# A nanobody against a Listeria DUF1492 protein

We start with a nanobody of 114 residues, modelled against a DUF1492 domain-containing protein from Listeria, possibly just one domain of it.

Target: MSLTENDIDYIATVRNVKQFFKEFQQLRVVSGLSAKIRLRNDGYLEEPNFRSFHLNSQIRHGKQVIIGAQGLVNGFTEVLNGMDELQRLILIRCYIDGKRYMAIALETNYGIAQYKRIKRKSVIELATRVGVVVKKQFDEVS

Starting nanobody: QVQLQESGGGLVQAGGSLRLSCAASGSIPSNNYRGWYRQAPGKQREFVAISGDTWRFTAGSVKGRFTISRDNAKNTVYLQMNSLEPEDTAVYYCNVLQLYSDYWGQGTQVTVSA

A model of the two together, with the target as the first chain:
Amino acid sequence: MSLTENDIDYIATVRNVKQFFKEFQQLRVVSGLSAKIRLRNDGYLEEPNFRSFHLNSQIRHGKQVIIGAQGLVNGFTEVLNGMDELQRLILIRCYIDGKRYMAIALETNYGIAQYKRIKRKSVIELATRVGVVVKKQFDEVS
Amino acid sequence: QVQLQESGGGLVQAGGSLRLSCAASGSIPSNNYRGWYRQAPGKQREFVAISGDTWRFTAGSVKGRFTISRDNAKNTVYLQMNSLEPEDTAVYYCNVLQLYSDYWGQGTQVTVSA
Repeated sequence: MSLTENDIDYIATVRNVKQFFKEFQQLRVVSGLSAKIRLRNDGYLEEPNFRSFHLNSQIRHGKQVIIGAQGLVNGFTEVLNGMDELQRLILIRCYIDGKRYMAIALETNYGIAQYKRIKRKSVIELATRVGVVVKKQFDEVS
Repeated sequence: QVQLQESGGGLVQAGGSLRLSCAASGSIPSNNYRGWYRQAPGKQREFVAISGDTWRFTAGSVKGRFTISRDNAKNTVYLQMNSLEPEDTAVYYCNVLQLYSDYWGQGTQVTVSA
């Protein structure tokens, strides 16, 4: 995105990123996966193996597996796995694992101020890739 | 029960534009996702774009060229397709994703000639 960080409403963008992760977990469940999003030891999310789509929904004992959601879960997994490894780690620890910022700063060997700067960039990068950046609104000065 | 009807497909020259529409009939609950998928001959159906409550996401192969939008008053989603390339040739399907179900349209053909 060509916007600078100063043009971004960060608080609103964080809210959208939180909602994105909540919806991603819901899509995983309806696609037939565990809601739990985990990093592998190599730092990547495990990629779902959706080799084919059916035109109709599959039904298992009164529940349907949502076939459209499988493609989307794969796409979001690929978005996250295409990000910088440190950015992906911070986002998963913060928004999936619910870790406090001090625990994440310790895990990543950064001071608190440096961690917060890296997290801000990580949030903006994900929000850019999934299209949920919120721009600041300014009163015009003539 | 949701029924979906796609429209707006057709034949277009490379570099051209099309706007696909998907009207939904019936009651669509809140917390649904509206999406577009495509299937080229001999290939698996692939994701194109989706709209959630607060976010939109477009596949990398069409990012910057395709835009999804919604008109909730008309229960309709749109896919604006710009800068079309022959590789965009496919049947385009819309869908509605709900908890434990999805609904699909019958598809609309998009053909992009060189």

Every structure and outcome here is a model's prediction, and none has been checked by experiment. Numbering is sequential along each chain, with no antibody scheme applied.

The nanobody lies across a largely helical surface. Its Tyr33, in CDR1, meets the target's Glu23, Gln26 and Leu27. From CDR2, Ile50 covers Leu72, while Trp55 and Phe57 share a hydrophobic patch around Phe76. From CDR3, Leu97 and Leu99 reach Ile66, Ala69 and Val30, and Asp102 hydrogen-bonds to the backbone of Ile67 and Gly68. Framework residues Tyr37, Phe47 and Trp104 join in around Gly68 and Leu72.

Each design is compared with the baseline, the best one so far. Changes always refer to the nanobody.

## The CDR2 and CDR3 contacts

With G52K+D102K, predicted binding is reduced, and we keep the starting baseline. Gly52 only grazes the target's Glu23, whereas Asp102 holds the backbone at Ile67 and Gly68. The variant cannot be placed reliably. Lysine cannot accept hydrogen bonds from backbone NH groups as aspartate can, a plausible cause, though either change could be responsible.

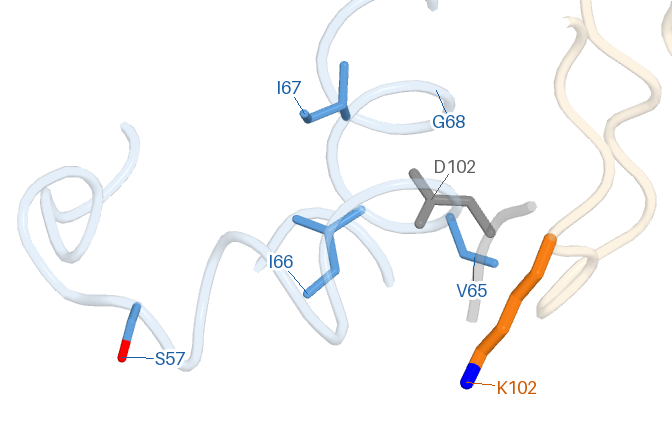
D102K near the target's Ile66, Ile67 and Gly68, with the old side chain in gray, the new in orange and target residues in blue. Here and below, any dashes link polar atoms that lie close in one sampled model; some don't hold up in repeat predictions, and the text doesn't count them.

With W55M, the modelled interface improves, giving us a new baseline. Tryptophan contacts the target's Phe76 and Val132 and hydrogen-bonds to Glu23. Methionine keeps the hydrophobic contacts and gives up Glu23. Perhaps the flexible chain fits more easily than the large indole, but the contacts alone do not explain the gain.

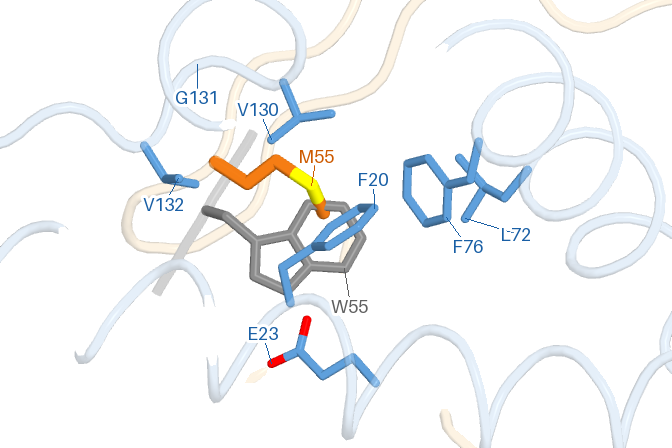
W55M among the target's Glu23, Phe76 and Val132.

Y100L, in CDR3, is computed to be unfavorable and is dropped. Tyrosine rests against the target's Val30, while leucine only brushes Val30 and Ile66. Across the interface, the nanobody's Met55 also loses Val132. The shorter side chain seems to cover this spot less well.

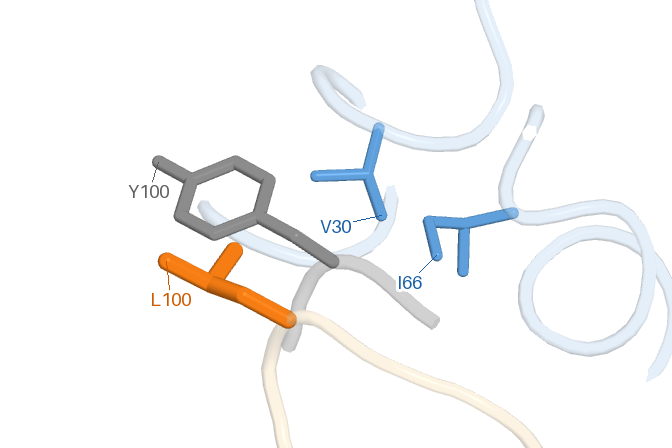
Y100L beside the target's Val30 and Ile66.

Under R56N+Y100F, the modelled interaction gets much weaker, so neither change stays. Arg56 in CDR2 only skims the target's Val130 and Gly131, and phenylalanine retains the ring with which Tyr100 meets Val30. Yet no dependable pose emerges. The old contacts offer no clear explanation.

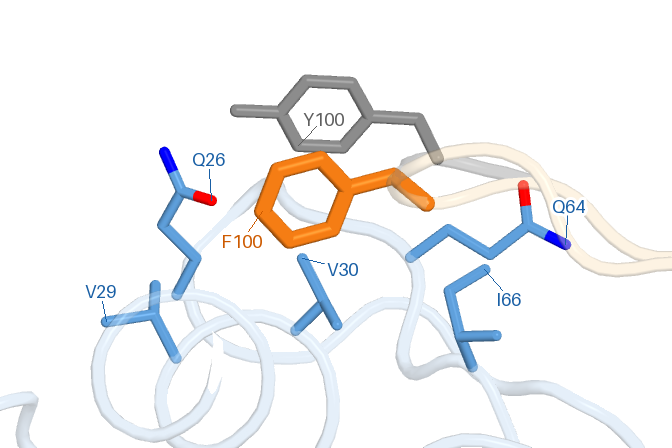
Y100F near the target's Val30, with the variant overlaid on the earlier pose.

## Around Glu23, Leu72 and Ala69

Y33E sharply reduces predicted binding, and the baseline stands. In that baseline, Tyr33 hydrogen-bonds to the target's Glu23. The variant has no convincing placement. We can infer why: it removes a donor and an aromatic ring, and would set one negative charge against another.

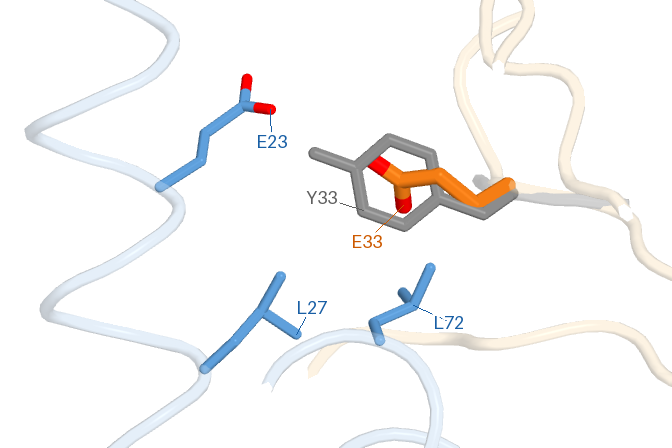
Y33E overlaid on the earlier pose, near the target's Glu23, Leu27 and Leu72.

With L97D+L99G, the modelled interface deteriorates badly, and we discard the pair. Leu97 lies against the target's Gly68 and Ala69, and Leu99 against Val30. The model cannot settle on a pose for the variant. Burying a carboxylate on a nonpolar surface and removing a neighboring side chain could each be costly.

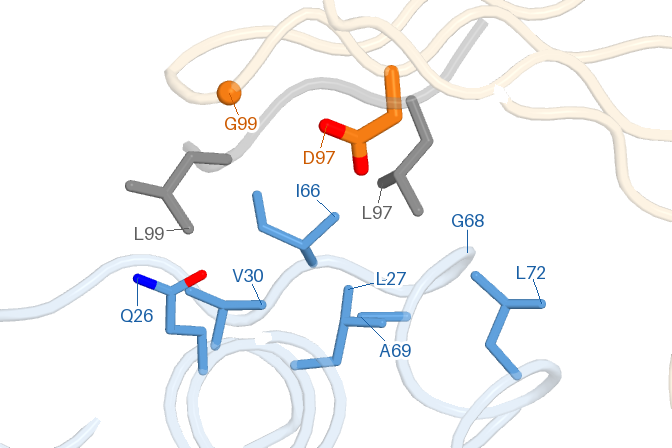
L97D+L99G overlaid on the earlier pose, near the target's Val30, Gly68 and Ala69.

I50E+T54Y is computed to be strongly unfavorable and is also set aside. Ile50 covers the target's Leu72, while Thr54 has only a glancing contact with Gly131. The variant's placement is uncertain. A charge against leucine is the natural suspect, but we cannot separate it from the added bulk of tyrosine.

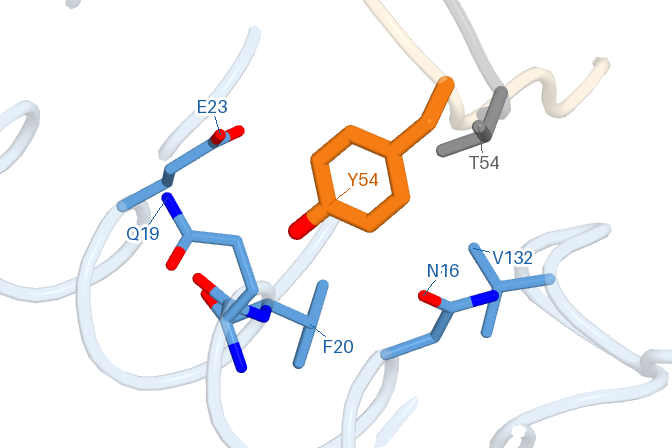
T54Y near the target's Gln19, Phe20 and Glu23.

For R56F+L97Y, predicted binding is greatly reduced, leaving W55M as the baseline. The changes replace Arg56 at the rim and Leu97 over the target's Gly68 and Ala69, and no reliable complex results. Tyrosine's hydroxyl may lack a partner there, or phenylalanine may disturb CDR2.

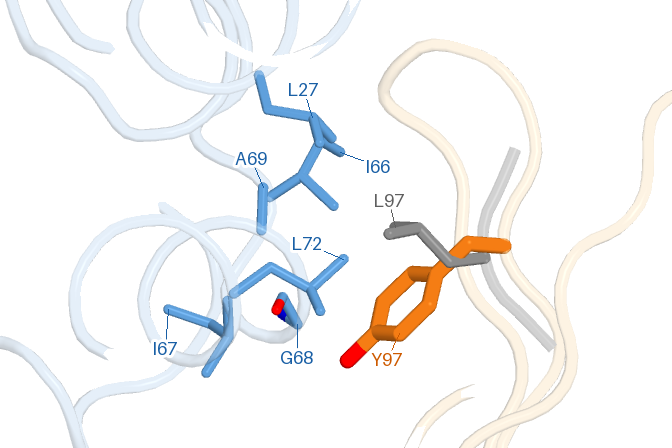
L97Y overlaid on the earlier pose, near the target's Leu27, Gly68 and Ala69.

With R56N+L97F, the modelled interaction gets stronger, and both changes enter the baseline. Asn56 skims the target's Val130 and Gly131 just as arginine does. Phe97 keeps Gly68 and Ala69 and extends to Leu27 and Ile66. The nanobody's Tyr37 gains contact with Gly71, including a backbone hydrogen bond, and its Phe57 reaches Leu72. A nonpolar ring appears to fill this space well, although the pair does not isolate its effect.

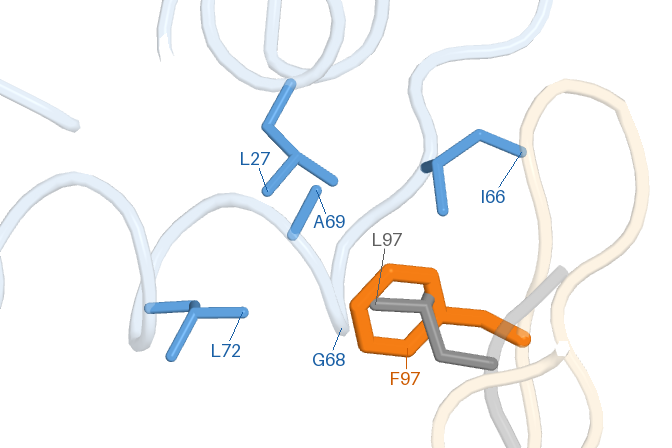
L97F among the target's Leu27, Ile66, Gly68 and Ala69.

## The Ile66 to Gly68 stretch and the neighboring helices

Y33L+D102V makes the modelled interaction far weaker and is not kept. Tyr33 now bonds to the target's Glu23 and lies against Leu27 and Leu72, while Asp102 holds the Ile67 and Gly68 backbone. Neither replacement side chain can hydrogen-bond, which may be why the variant finds no secure position.

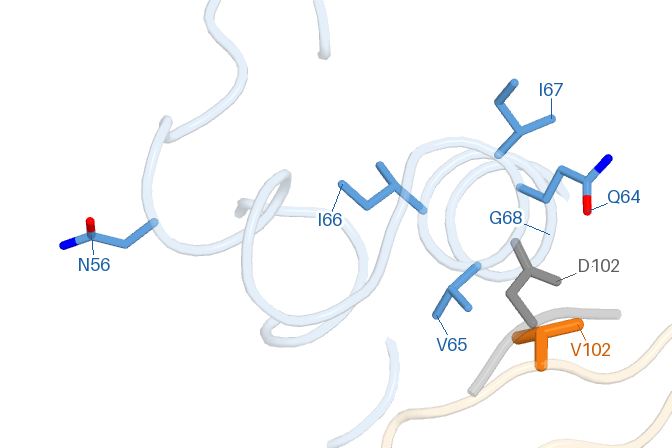
D102V near the target's Val65, Ile66, Ile67 and Gly68.

With M55Y+D102V, the modelled interface deteriorates severely, so the baseline holds. Tyr55 keeps the target's Phe76 and Val132 and adds Phe20, with a hydrogen bond to its backbone. Val102, however, loses the bonds to Ile67 and Gly68 and sits by Gln64 and Val65. The pose shifts: the nanobody's Tyr100 gains Val30, but Tyr33 leaves Leu27, Phe47 leaves Leu72, and Tyr37 loses its bond to Gly71. This suggests that Asp102 helps hold the nanobody in register.

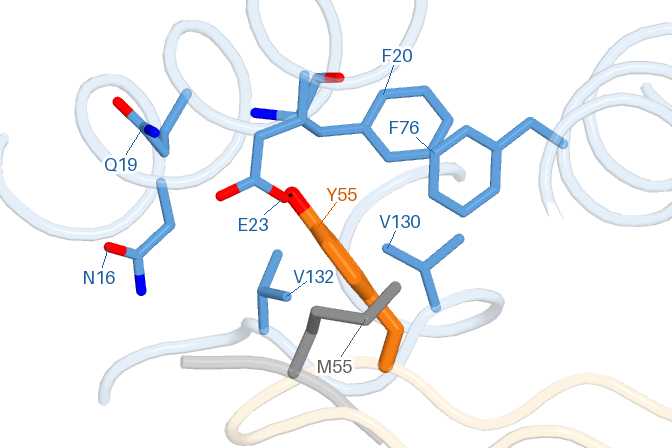
M55Y near the target's Phe20, Phe76 and Val132.

F97M reduces predicted binding, and phenylalanine stays. Methionine retains the target's Ile66, Gly68 and Ala69 but misses Leu27. The nanobody's Tyr33 loses Leu72 and Tyr37 its bond to Gly71, although Asn56 gains a backbone hydrogen bond with Gly131. This single change supports the idea that the ring helps by spanning both helices.

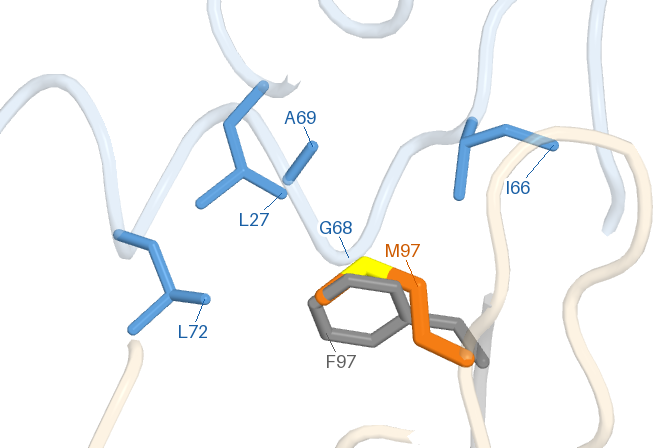
F97M among the target's Leu27, Ile66, Gly68 and Ala69.

## The Glu23 side and the CDR3 side

G52S+T54R improves predicted binding and becomes the baseline. Gly52 has no steady contact, and serine only grazes the target's Glu23. Thr54 brushes Gly131 and Val132, whereas arginine lies along Gln19 and forms a salt bridge with Glu23. The nanobody's Tyr33 also settles against Glu23. Charge pairing is the likeliest explanation, though serine may contribute.

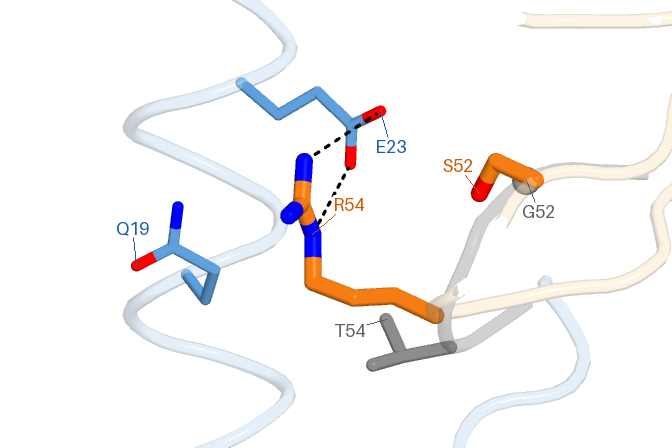
G52S+T54R beside the target's Gln19 and Glu23.

L99Y+D102P is computed to be highly unfavorable, and we leave it behind. Leu99 covers the target's Val30, and Asp102 both contacts Ile66 and Ile67 and makes its backbone bonds. The variant yields no trustworthy pose. Proline removes the carboxylate and constrains the loop, while tyrosine might crowd Val30.

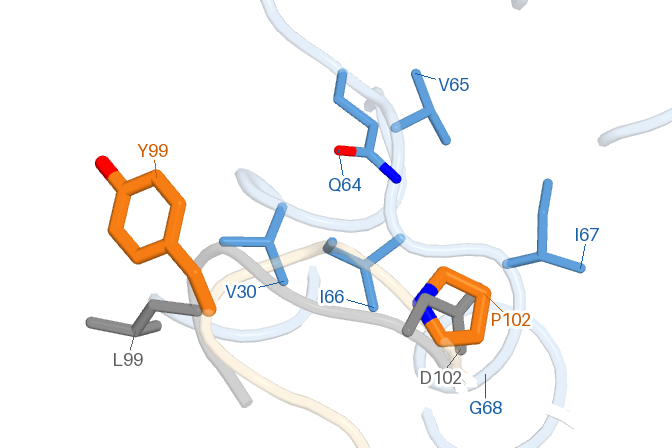
L99Y+D102P overlaid on the earlier pose, near the target's Val30, Ile67 and Gly68.

With Y33N, the modelled interaction gets weaker, so tyrosine remains. Tyr33 bonds to the target's Glu23 and contacts Leu27 and Leu72, but asparagine scarcely reaches Leu72. Although the nanobody's Phe97 picks up Leu72, its Tyr37, Arg54 and Phe57 lose their packing with Gly71, Gln19 and Val130, respectively. Polarity alone seems insufficient without tyrosine's reach and ring.

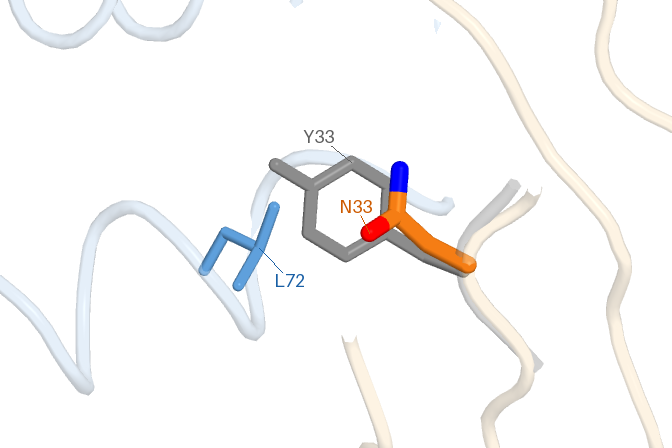
Y33N near the target's Leu72, with the earlier nanobody overlaid on the new pose.

With M55Y+T58H, the modelled interface improves, and we carry both forward. Tyr55 preserves methionine's contacts with the target's Phe76 and Val132, and adds packing and a hydrogen bond with Glu23. Position 58 has no steady contact before or after. Tyrosine is thus the likelier contributor, and its earlier poor showing may reflect the accompanying D102V. Since tryptophan also bonds to Glu23, fit probably matters as well.

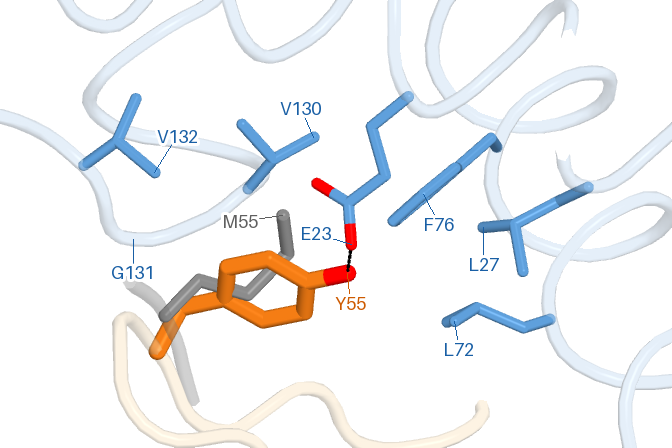
M55Y among the target's Glu23, Phe76 and Val132.

Under F97L+D102E, predicted binding is greatly reduced, and the baseline stays. Glu102 reproduces aspartate's contacts, including the backbone bonds. Leu97 keeps the target's Ile66 and Ala69 but loses Leu27 and Gly68. The nanobody's Tyr37 lets go of Gly71, and Tyr33 no longer rests against Glu23. This resembles F97M and points to the missing ring, though the longer acid may also cost something.

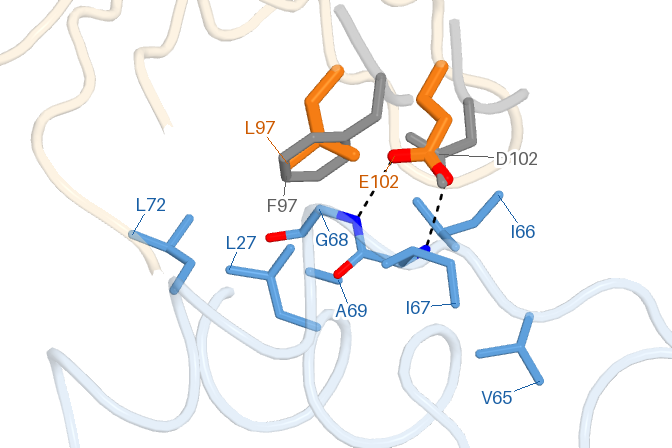
F97L+D102E near the target's Leu27, Ile66, Ile67, Gly68 and Ala69.

## What this surface asks for

The best design carries G52S+T54R+W55Y+R56N+T58H+L97F. Its predicted binding is greatly improved over the start, and its interface is modelled with confidence.

Best design: QVQLQESGGGLVQAGGSLRLSCAASGSIPSNNYRGWYRQAPGKQREFVAISSDRYNFHAGSVKGRFTISRDNAKNTVYLQMNSLEPEDTAVYYCNVFQLYSDYWGQGTQVTVSA

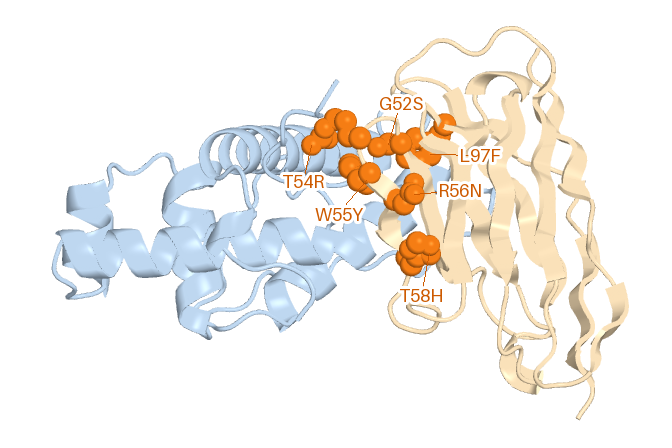
The whole final complex, with the target in pale blue, the nanobody in pale orange and side chains that differ from the start as orange spheres.

The predictions favor a hydrophobic center with well-placed polar partners around it. On the nanobody, that means phenylalanine at 97 to span the target's Leu27, Ile66, Gly68 and Ala69, with Ile50 over Leu72, Phe57 over the Phe76 patch and Leu99 at Val30. Tyrosine at 100 fares better than leucine. Framework Tyr37, Phe47 and Trp104 cover the flat stretch around Gly68 and Gly71, though they are never varied here.

For the target's Glu23, the models favor donors and positive charge: tyrosines at 33 and 55, which also supply rings for packing, and arginine at 54. For the backbone at Ile67 and Gly68, they favor an acceptor, aspartate at 102. Positions 52, 56 and 58 make little contact, and their separate effects remain unresolved.

The predictions argue against an acid or a short side chain at 33, and against giving up the phenyl ring at 97. With less certainty, because those changes come in pairs, they also argue against charges on the hydrophobic center and against losing the carboxylate at 102.